User: The target is 30S ribosomal protein S16, with this sequence: MVVRLRLQRFGRKALPFYRIVAANARTPRDGKCLEYLGNYNPVPHKITGEKEVQLNADRIRYWLAVGAQPSDRVAWLLAKAGIMPSRPSMLKTRKPKKEAED
The starting design is an 83-residue minibinder: HMSKEELKAAAKAVLAEIDALKAQIPEESYDEDLDMLAQMLEDARSYVKEKANTVEEAKMALGFVKNVKEFFEAYIAELEANQ

In silico complex, binder last:
Amino acid sequence: MVVRLRLQRFGRKALPFYRIVAANARTPRDGKCLEYLGNYNPVPHKITGEKEVQLNADRIRYWLAVGAQPSDRVAWLLAKAGIMPSRPSMLKTRKPKKEAED
Amino acid sequence: HMSKEELKAAAKAVLAEIDALKAQIPEESYDEDLDMLAQMLEDARSYVKEKANTVEEAKMALGFVKNVKEFFEAYIAELEANQ
């Protein structure tokens, strides 16, 4: 059994939220999972203005230690949070300011 | 400062930028991650259309589309780094 760490979509049309889960690689993307590992909500909170990223680092480290394979997007999120090593794309270039004029 | 209509226009401009980013992705590169990102893009588009009815909701919509853009930018950066 290959376990993946991947994003699942929840909520309803125009009101989504997403969870990071450990799941059997053969299960459909949004199917039954083995464990909920965190939340990712890209819709900014009305008050803080921030997206929600909640990660259960201890459980994520457990699944990684037993050989679970994160999707590239989950791996990216975990690297940003410091749970996984920086990815090659992060080492070459931080988000360039090529069109930002602050 | 910005009106609801100005905020929605900015969000739509970001959606257009994301569409341009998505068009750069070769079809042979399709995978489960791109499927999730495409779903997030459609969720953001629906949010702008259906839920951005106040100035505050339009601000949230602008933030949402910017967060989705970040994922597409990261996806493309990962493709280039793995070349």
Where do they meet?

Model: The binder's second and third helices cover a site rich in positive charge, including target Arg9, Arg29 and Arg73, with nonpolar surface around Pro16, Tyr18, Pro42, Val43 and Trp76. All structures and outcomes here are computed, and none is measured.

User: Each trial modifies the running best. What does Tyr75→Gln, in binder helix 3, do?

Model: It comes out ahead in the prediction and becomes the running best. Tyrosine rests against target Arg73, whereas glutamine hydrogen-bonds to it, so a flexible polar group may suit this charged neighbor better.

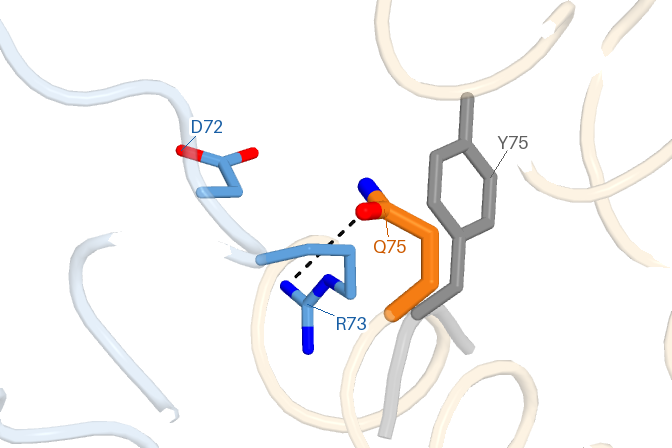
Tyr75→Gln beside target Asp72 and Arg73, with the old side chain gray, the new one orange and target residues blue. In every panel, a dashed line is a polar contact in that particular model; the description keeps to bonds found in a majority of the models.

User: What about Ser46→Gln, in helix 2?

Model: Predicted affinity is much lower. Serine has no lasting contact, and glutamine only grazes target Lys13. Binder Glu50 loses its salt bridge to that lysine and other contacts loosen, perhaps because the longer side chain disturbs its neighbors.

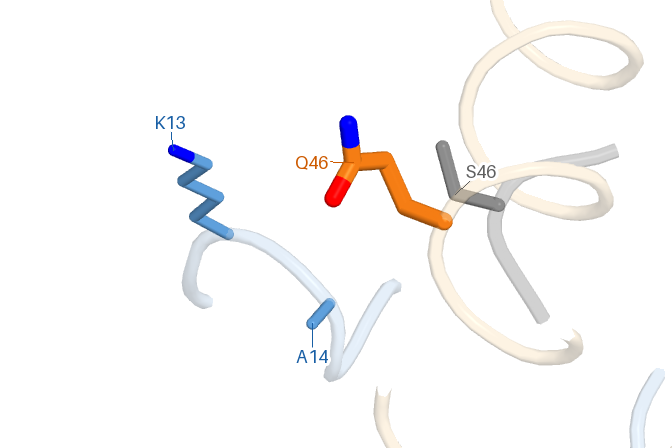
Ser46→Gln near target Lys13 and Ala14.

User: And Asp35→Tyr, in the same helix?

Model: This comes out behind in the prediction. A salt bridge and backbone hydrogen bond with target Arg29 give way to a glancing contact. The neutral ring probably cannot make up for the lost charge pairing.

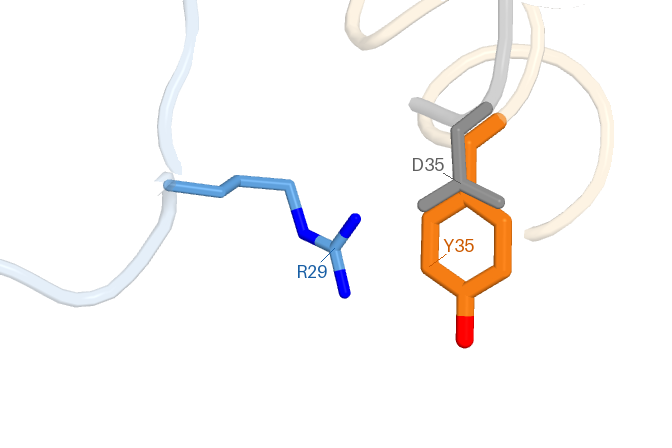
Asp35→Tyr beside target Arg29.

User: How does Ser46→Gln/Tyr47→Phe/Lys49→Glu, all in helix 2, fare?

Model: Predicted affinity is higher, and all three substitutions join the running best. Tyr47 touches target Val43, while phenylalanine, lacking the hydroxyl, also reaches nonpolar Ala14 and Leu15. Gln46 now meets target Ala14, position 49 stays off the target, and binder Asp43 gains a hydrogen bond to the Ala14 backbone. Credit cannot be divided, but Gln46's effect appears to depend on context.

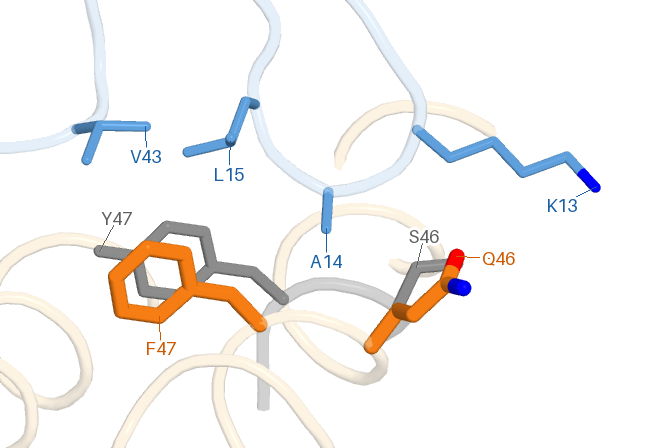
Tyr47→Phe and Ser46→Gln with target Lys13, Ala14, Leu15 and Val43.

User: What follows from Met40→Gln/Asn67→Gln/Ala77→Val, across helices 2 and 3?

Model: It falls far behind in the prediction, with no reliable placement on the target. In the running best, Met40 lies against target Tyr18 and Pro42, Asn67 hydrogen-bonds to the Pro42 backbone, and Ala77 skims target Ser89. Making the first polar or lengthening the second could spoil that fit.

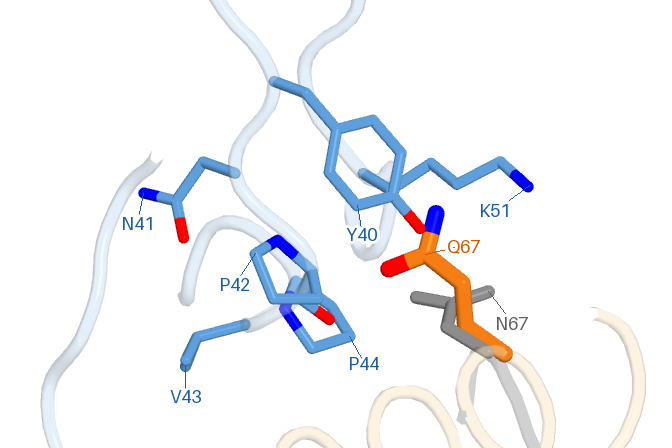
Asn67→Gln, laid onto the earlier design's pose, near target Pro42 and Lys51.

User: And Glu56→Gln/Phe71→Glu, in helix 3?

Model: The pair comes out ahead in the prediction and is carried forward. Phe71 nestles among target Tyr40, Arg73, Trp76 and Leu77. Glutamate gives up Leu77 but hydrogen-bonds to Tyr40 and forms a salt bridge with Arg73, suggesting that this spot welcomes polar partners. Gln56 adds a hydrogen bond to the backbone of target Lys46, while binder Gln75 loses its bond to Arg73.

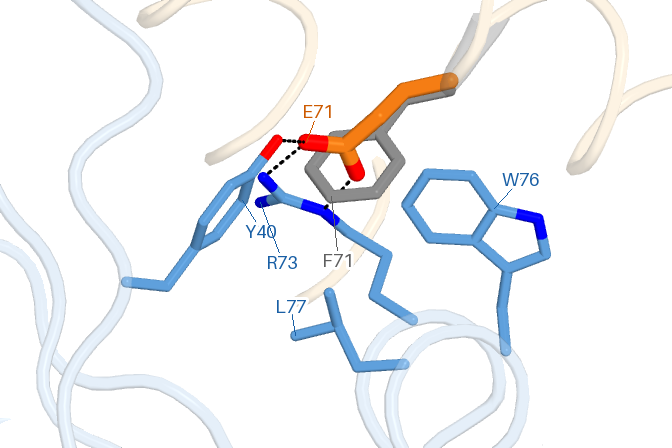
Phe71→Glu among target Tyr40, Arg73, Trp76 and Leu77.

User: What does Asp33→Asn/Met36→Arg, in helix 2, do?

Model: Predicted affinity drops sharply, and the binding arrangement is uncertain. Asp33 normally hydrogen-bonds to target Ser71 and the backbone of Asp72 and Arg73, while Met36 sits among target Leu7, Arg9, Tyr18 and Arg29. Removing a negative charge and adding a positive one plausibly conflicts with those arginines.

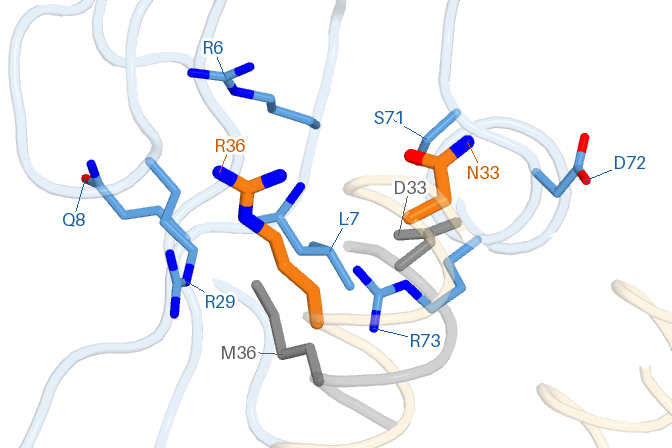
Met36→Arg and Asp33→Asn near target Leu7, Arg29, Ser71 and Arg73.

User: How about Met36→Trp/Leu37→Phe/Asn67→Arg, across both helices?

Model: This lands far behind in the prediction, without a dependable pose. The rings may crowd Met36's niche and Leu37's contact with target Arg73. Arginine would also put a positive charge where Asn67 touches target Lys51.

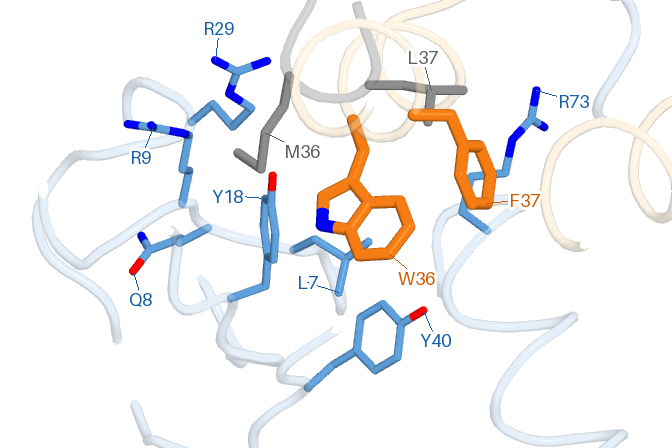
Met36→Trp and Leu37→Phe near target Arg9, Tyr18, Arg29 and Arg73.

User: And Phe47→Leu/Phe64→Tyr/Glu70→Gln, in those same helices?

Model: Predicted affinity is far lower, and the binder's position is unresolved. Phe47 ordinarily covers target Leu15 and Val43, and Phe64 covers target Pro16, Pro42 and Val43. A smaller side chain and an added hydroxyl may fit this nonpolar patch poorly. Neutralizing Glu70 also forfeits salt bridges to target Lys51 and Lys80.

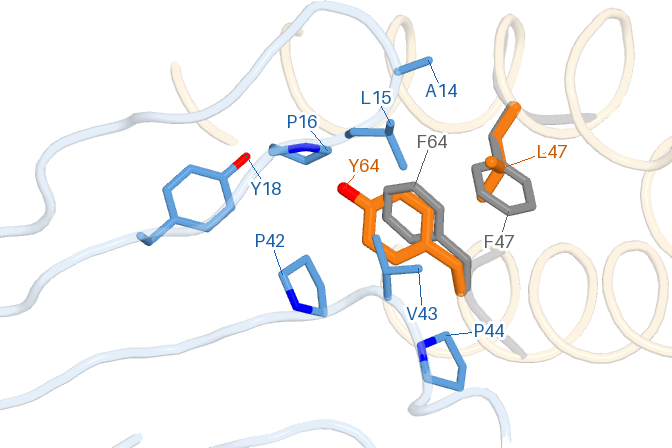
Phe64→Tyr and Phe47→Leu, laid onto the earlier design's pose, near target Leu15, Pro16, Pro42 and Val43.

User: What happens with Gln56→Asn, in helix 3?

Model: Predicted affinity is essentially unchanged, and Gln56 stays. The shorter amide loses contact with target Lys46, hydrogen bond included, so that interaction seems to contribute little.

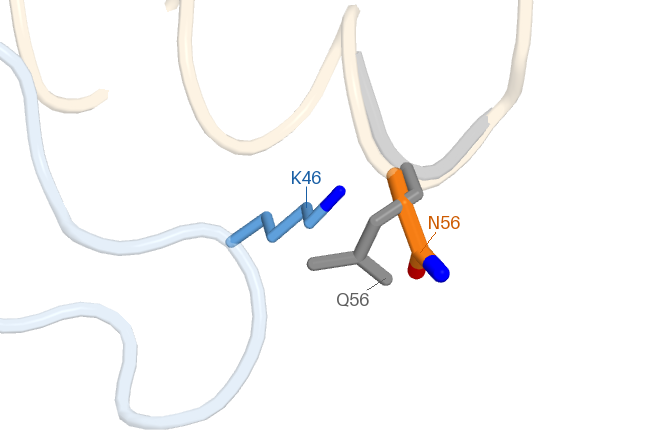
Gln56→Asn near target Lys46.

User: What of Glu32→Pro/Gln39→Met/Glu78→Gln, across both helices?

Model: The prediction puts it behind. Proline loses Glu32's contact with target Arg29, and methionine touches target Arg9 as Gln39 does. Gln78 loses a salt bridge to target Arg87 and a hydrogen bond to Ser89, which may outweigh relief from the like charge of target Asp72.

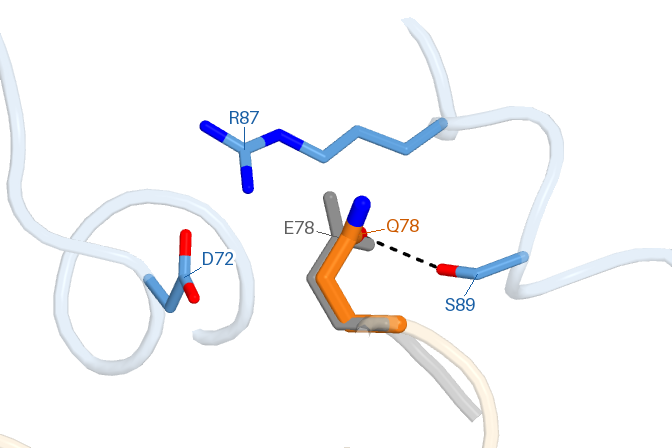
Glu78→Gln with target Asp72, Arg87 and Ser89.

User: And Gln56→Glu/Phe64→Trp, in helix 3?

Model: Predicted affinity is lower. Glu56 only brushes target Lys46, without the hydrogen bond. Tryptophan keeps Phe64's partners and adds target Ala14, but binder Phe47 loses target Leu15, hinting that the larger ring displaces its neighbor.

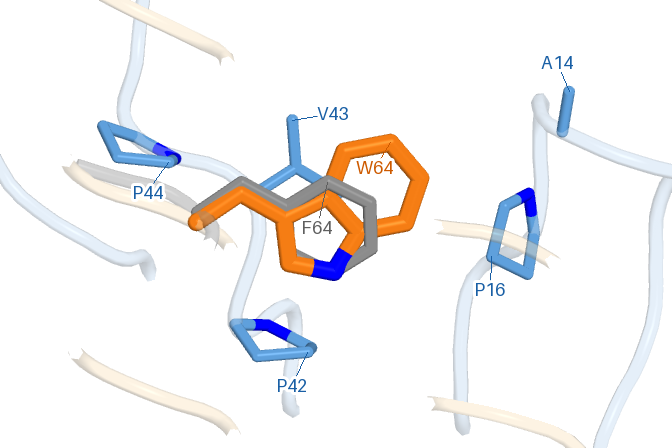
Phe64→Trp with target Ala14, Pro16, Pro42 and Val43.

User: How does Lys51→Ile/Met60→Ile/Asn67→Tyr, across both helices, fare?

Model: It comes out far behind in the prediction, with no trustworthy pose. In the running best, binder Lys51 lies along target Ala14 and Leu15, and Met60 along target Lys46. Branched isoleucines may lack their reach, and tyrosine may be too bulky for Asn67's bond to target Pro42.

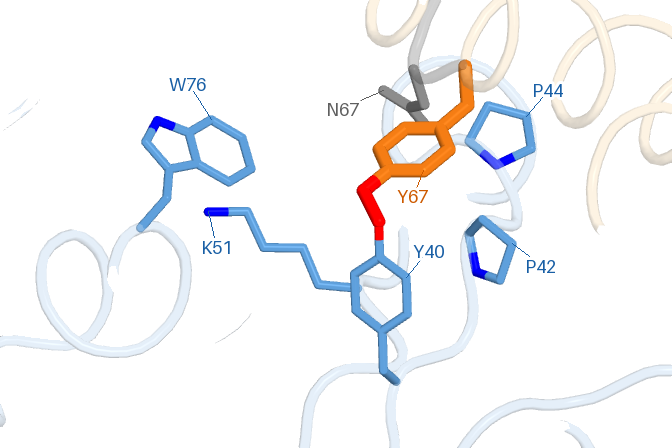
Asn67→Tyr near target Tyr40, Pro42 and Lys51.

User: What about Glu80→Tyr, in helix 3?

Model: Predicted affinity falls steeply. Neither side chain holds a contact with the target. Binder Met40 shifts from target Pro42 to Tyr40, and binder Asp33 nears the like charge of target Asp72, but the contacts do not explain so large a loss.

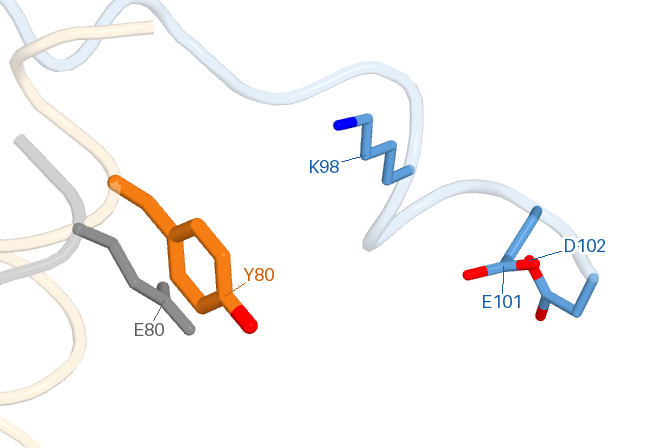
Glu80→Tyr with target Lys98, Glu101 and Asp102.

User: And Asp33→Ala/Met40→Lys/Lys51→Gln, in helix 2?

Model: This trails far behind in the prediction, with no clear binding arrangement. Alanine cannot make Asp33's side-chain hydrogen bonds, lysine brings charge to Met40's place against target Tyr18 and Pro42, and glutamine shortens the side chain beside target Leu15. Any of these could contribute.

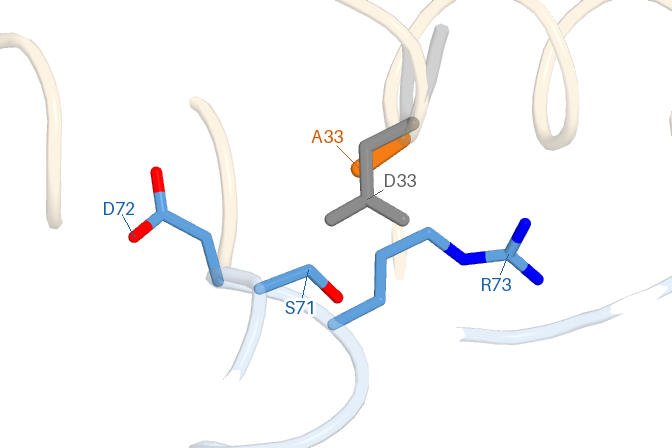
Asp33→Ala, laid onto the earlier design's pose, near target Ser71, Asp72 and Arg73.

User: What does Met36→Val/Phe64→Val, one in each helix, do?

Model: Predicted affinity is much lower, and no convincing pose emerges. Valine is nonpolar too, but probably too short to fill Met36's place by target Tyr18 or Phe64's by target Pro16 and Pro42.

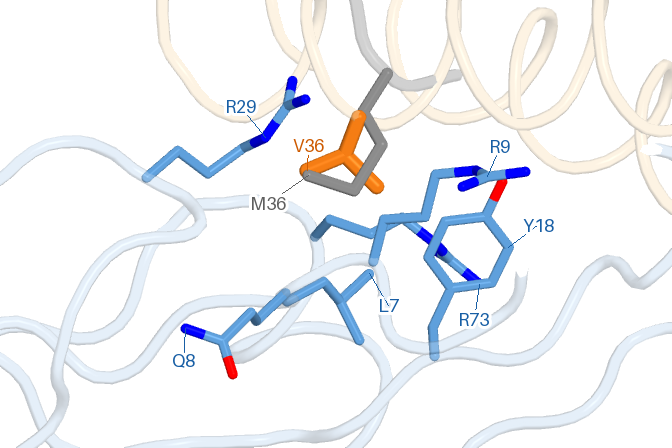
Met36→Val near target Leu7, Arg9, Tyr18 and Arg29.

User: How about Gln24→Leu/Phe47→Met, in helices 1 and 2?

Model: It comes out behind in the prediction. Position 24 stays clear of the target either way. Met47 keeps target Val43 but loses Leu15, and binder Asp43 lets go of target Ala14, suggesting that the ring helps seat this loop.

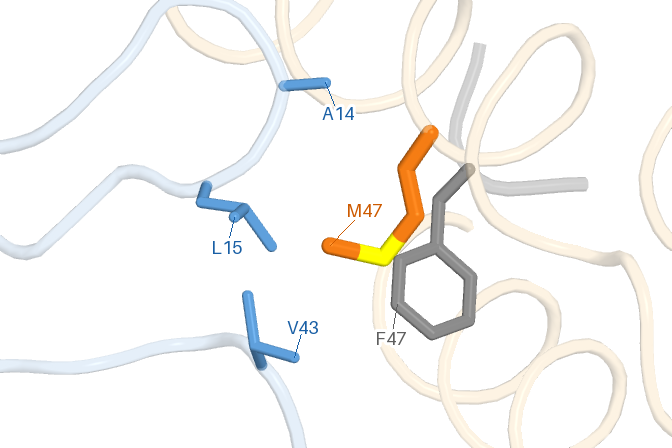
Phe47→Met with target Ala14, Leu15 and Val43.

User: And Phe47→Ile/Gln75→His, in helices 2 and 3?

Model: Predicted affinity is lower. Ile47 trades target Leu15 and Val43 for Ala14, apparently unable to span the patch. His75 touches target Arg73 as glutamine does, while binder Asp33 loses its hydrogen bonds.

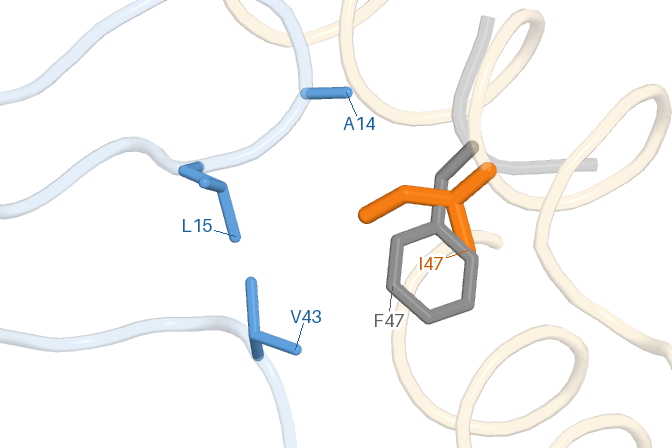
Phe47→Ile with target Ala14, Leu15 and Val43.

User: Which design is best overall?

Model: The one carrying Ser46→Gln/Tyr47→Phe/Lys49→Glu/Glu56→Gln/Phe71→Glu/Tyr75→Gln. It comes out far ahead of the start in the prediction, with a confidently modelled interface.
Its sequence is: HMSKEELKAAAKAVLAEIDALKAQIPEESYDEDLDMLAQMLEDARQFVEEKANTVQEAKMALGFVKNVKEEFEAQIAELEANQ

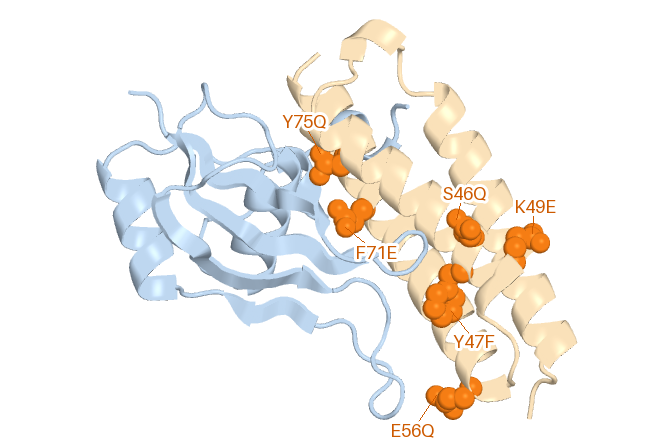
The final complex, with the target pale blue, the binder pale orange and side chains that differ from the start as orange spheres.

User: What does this target want from a binder?

Model: The predictions favor nonpolar side chains of the right size: binder Met36 and Met40 around target Tyr18, and Phe47 and Phe64 over target Leu15, Pro16, Pro42 and Val43. Around them they favor acidic groups, with binder Asp43 facing target Arg9, Glu70 facing Lys51 and Lys80, Glu71 facing Arg73, and Glu78 facing Arg87. Short polar Asp33 and Asn67 bond to the target's backbone, and glutamine is preferred to tyrosine at binder position 75.

Much of this is inferred from grouped substitutions. Still, the predictions argue against resizing the nonpolar anchors, adding positive charge near the target's arginines and lysines, or replacing binder Asp35 or Glu80 with tyrosine.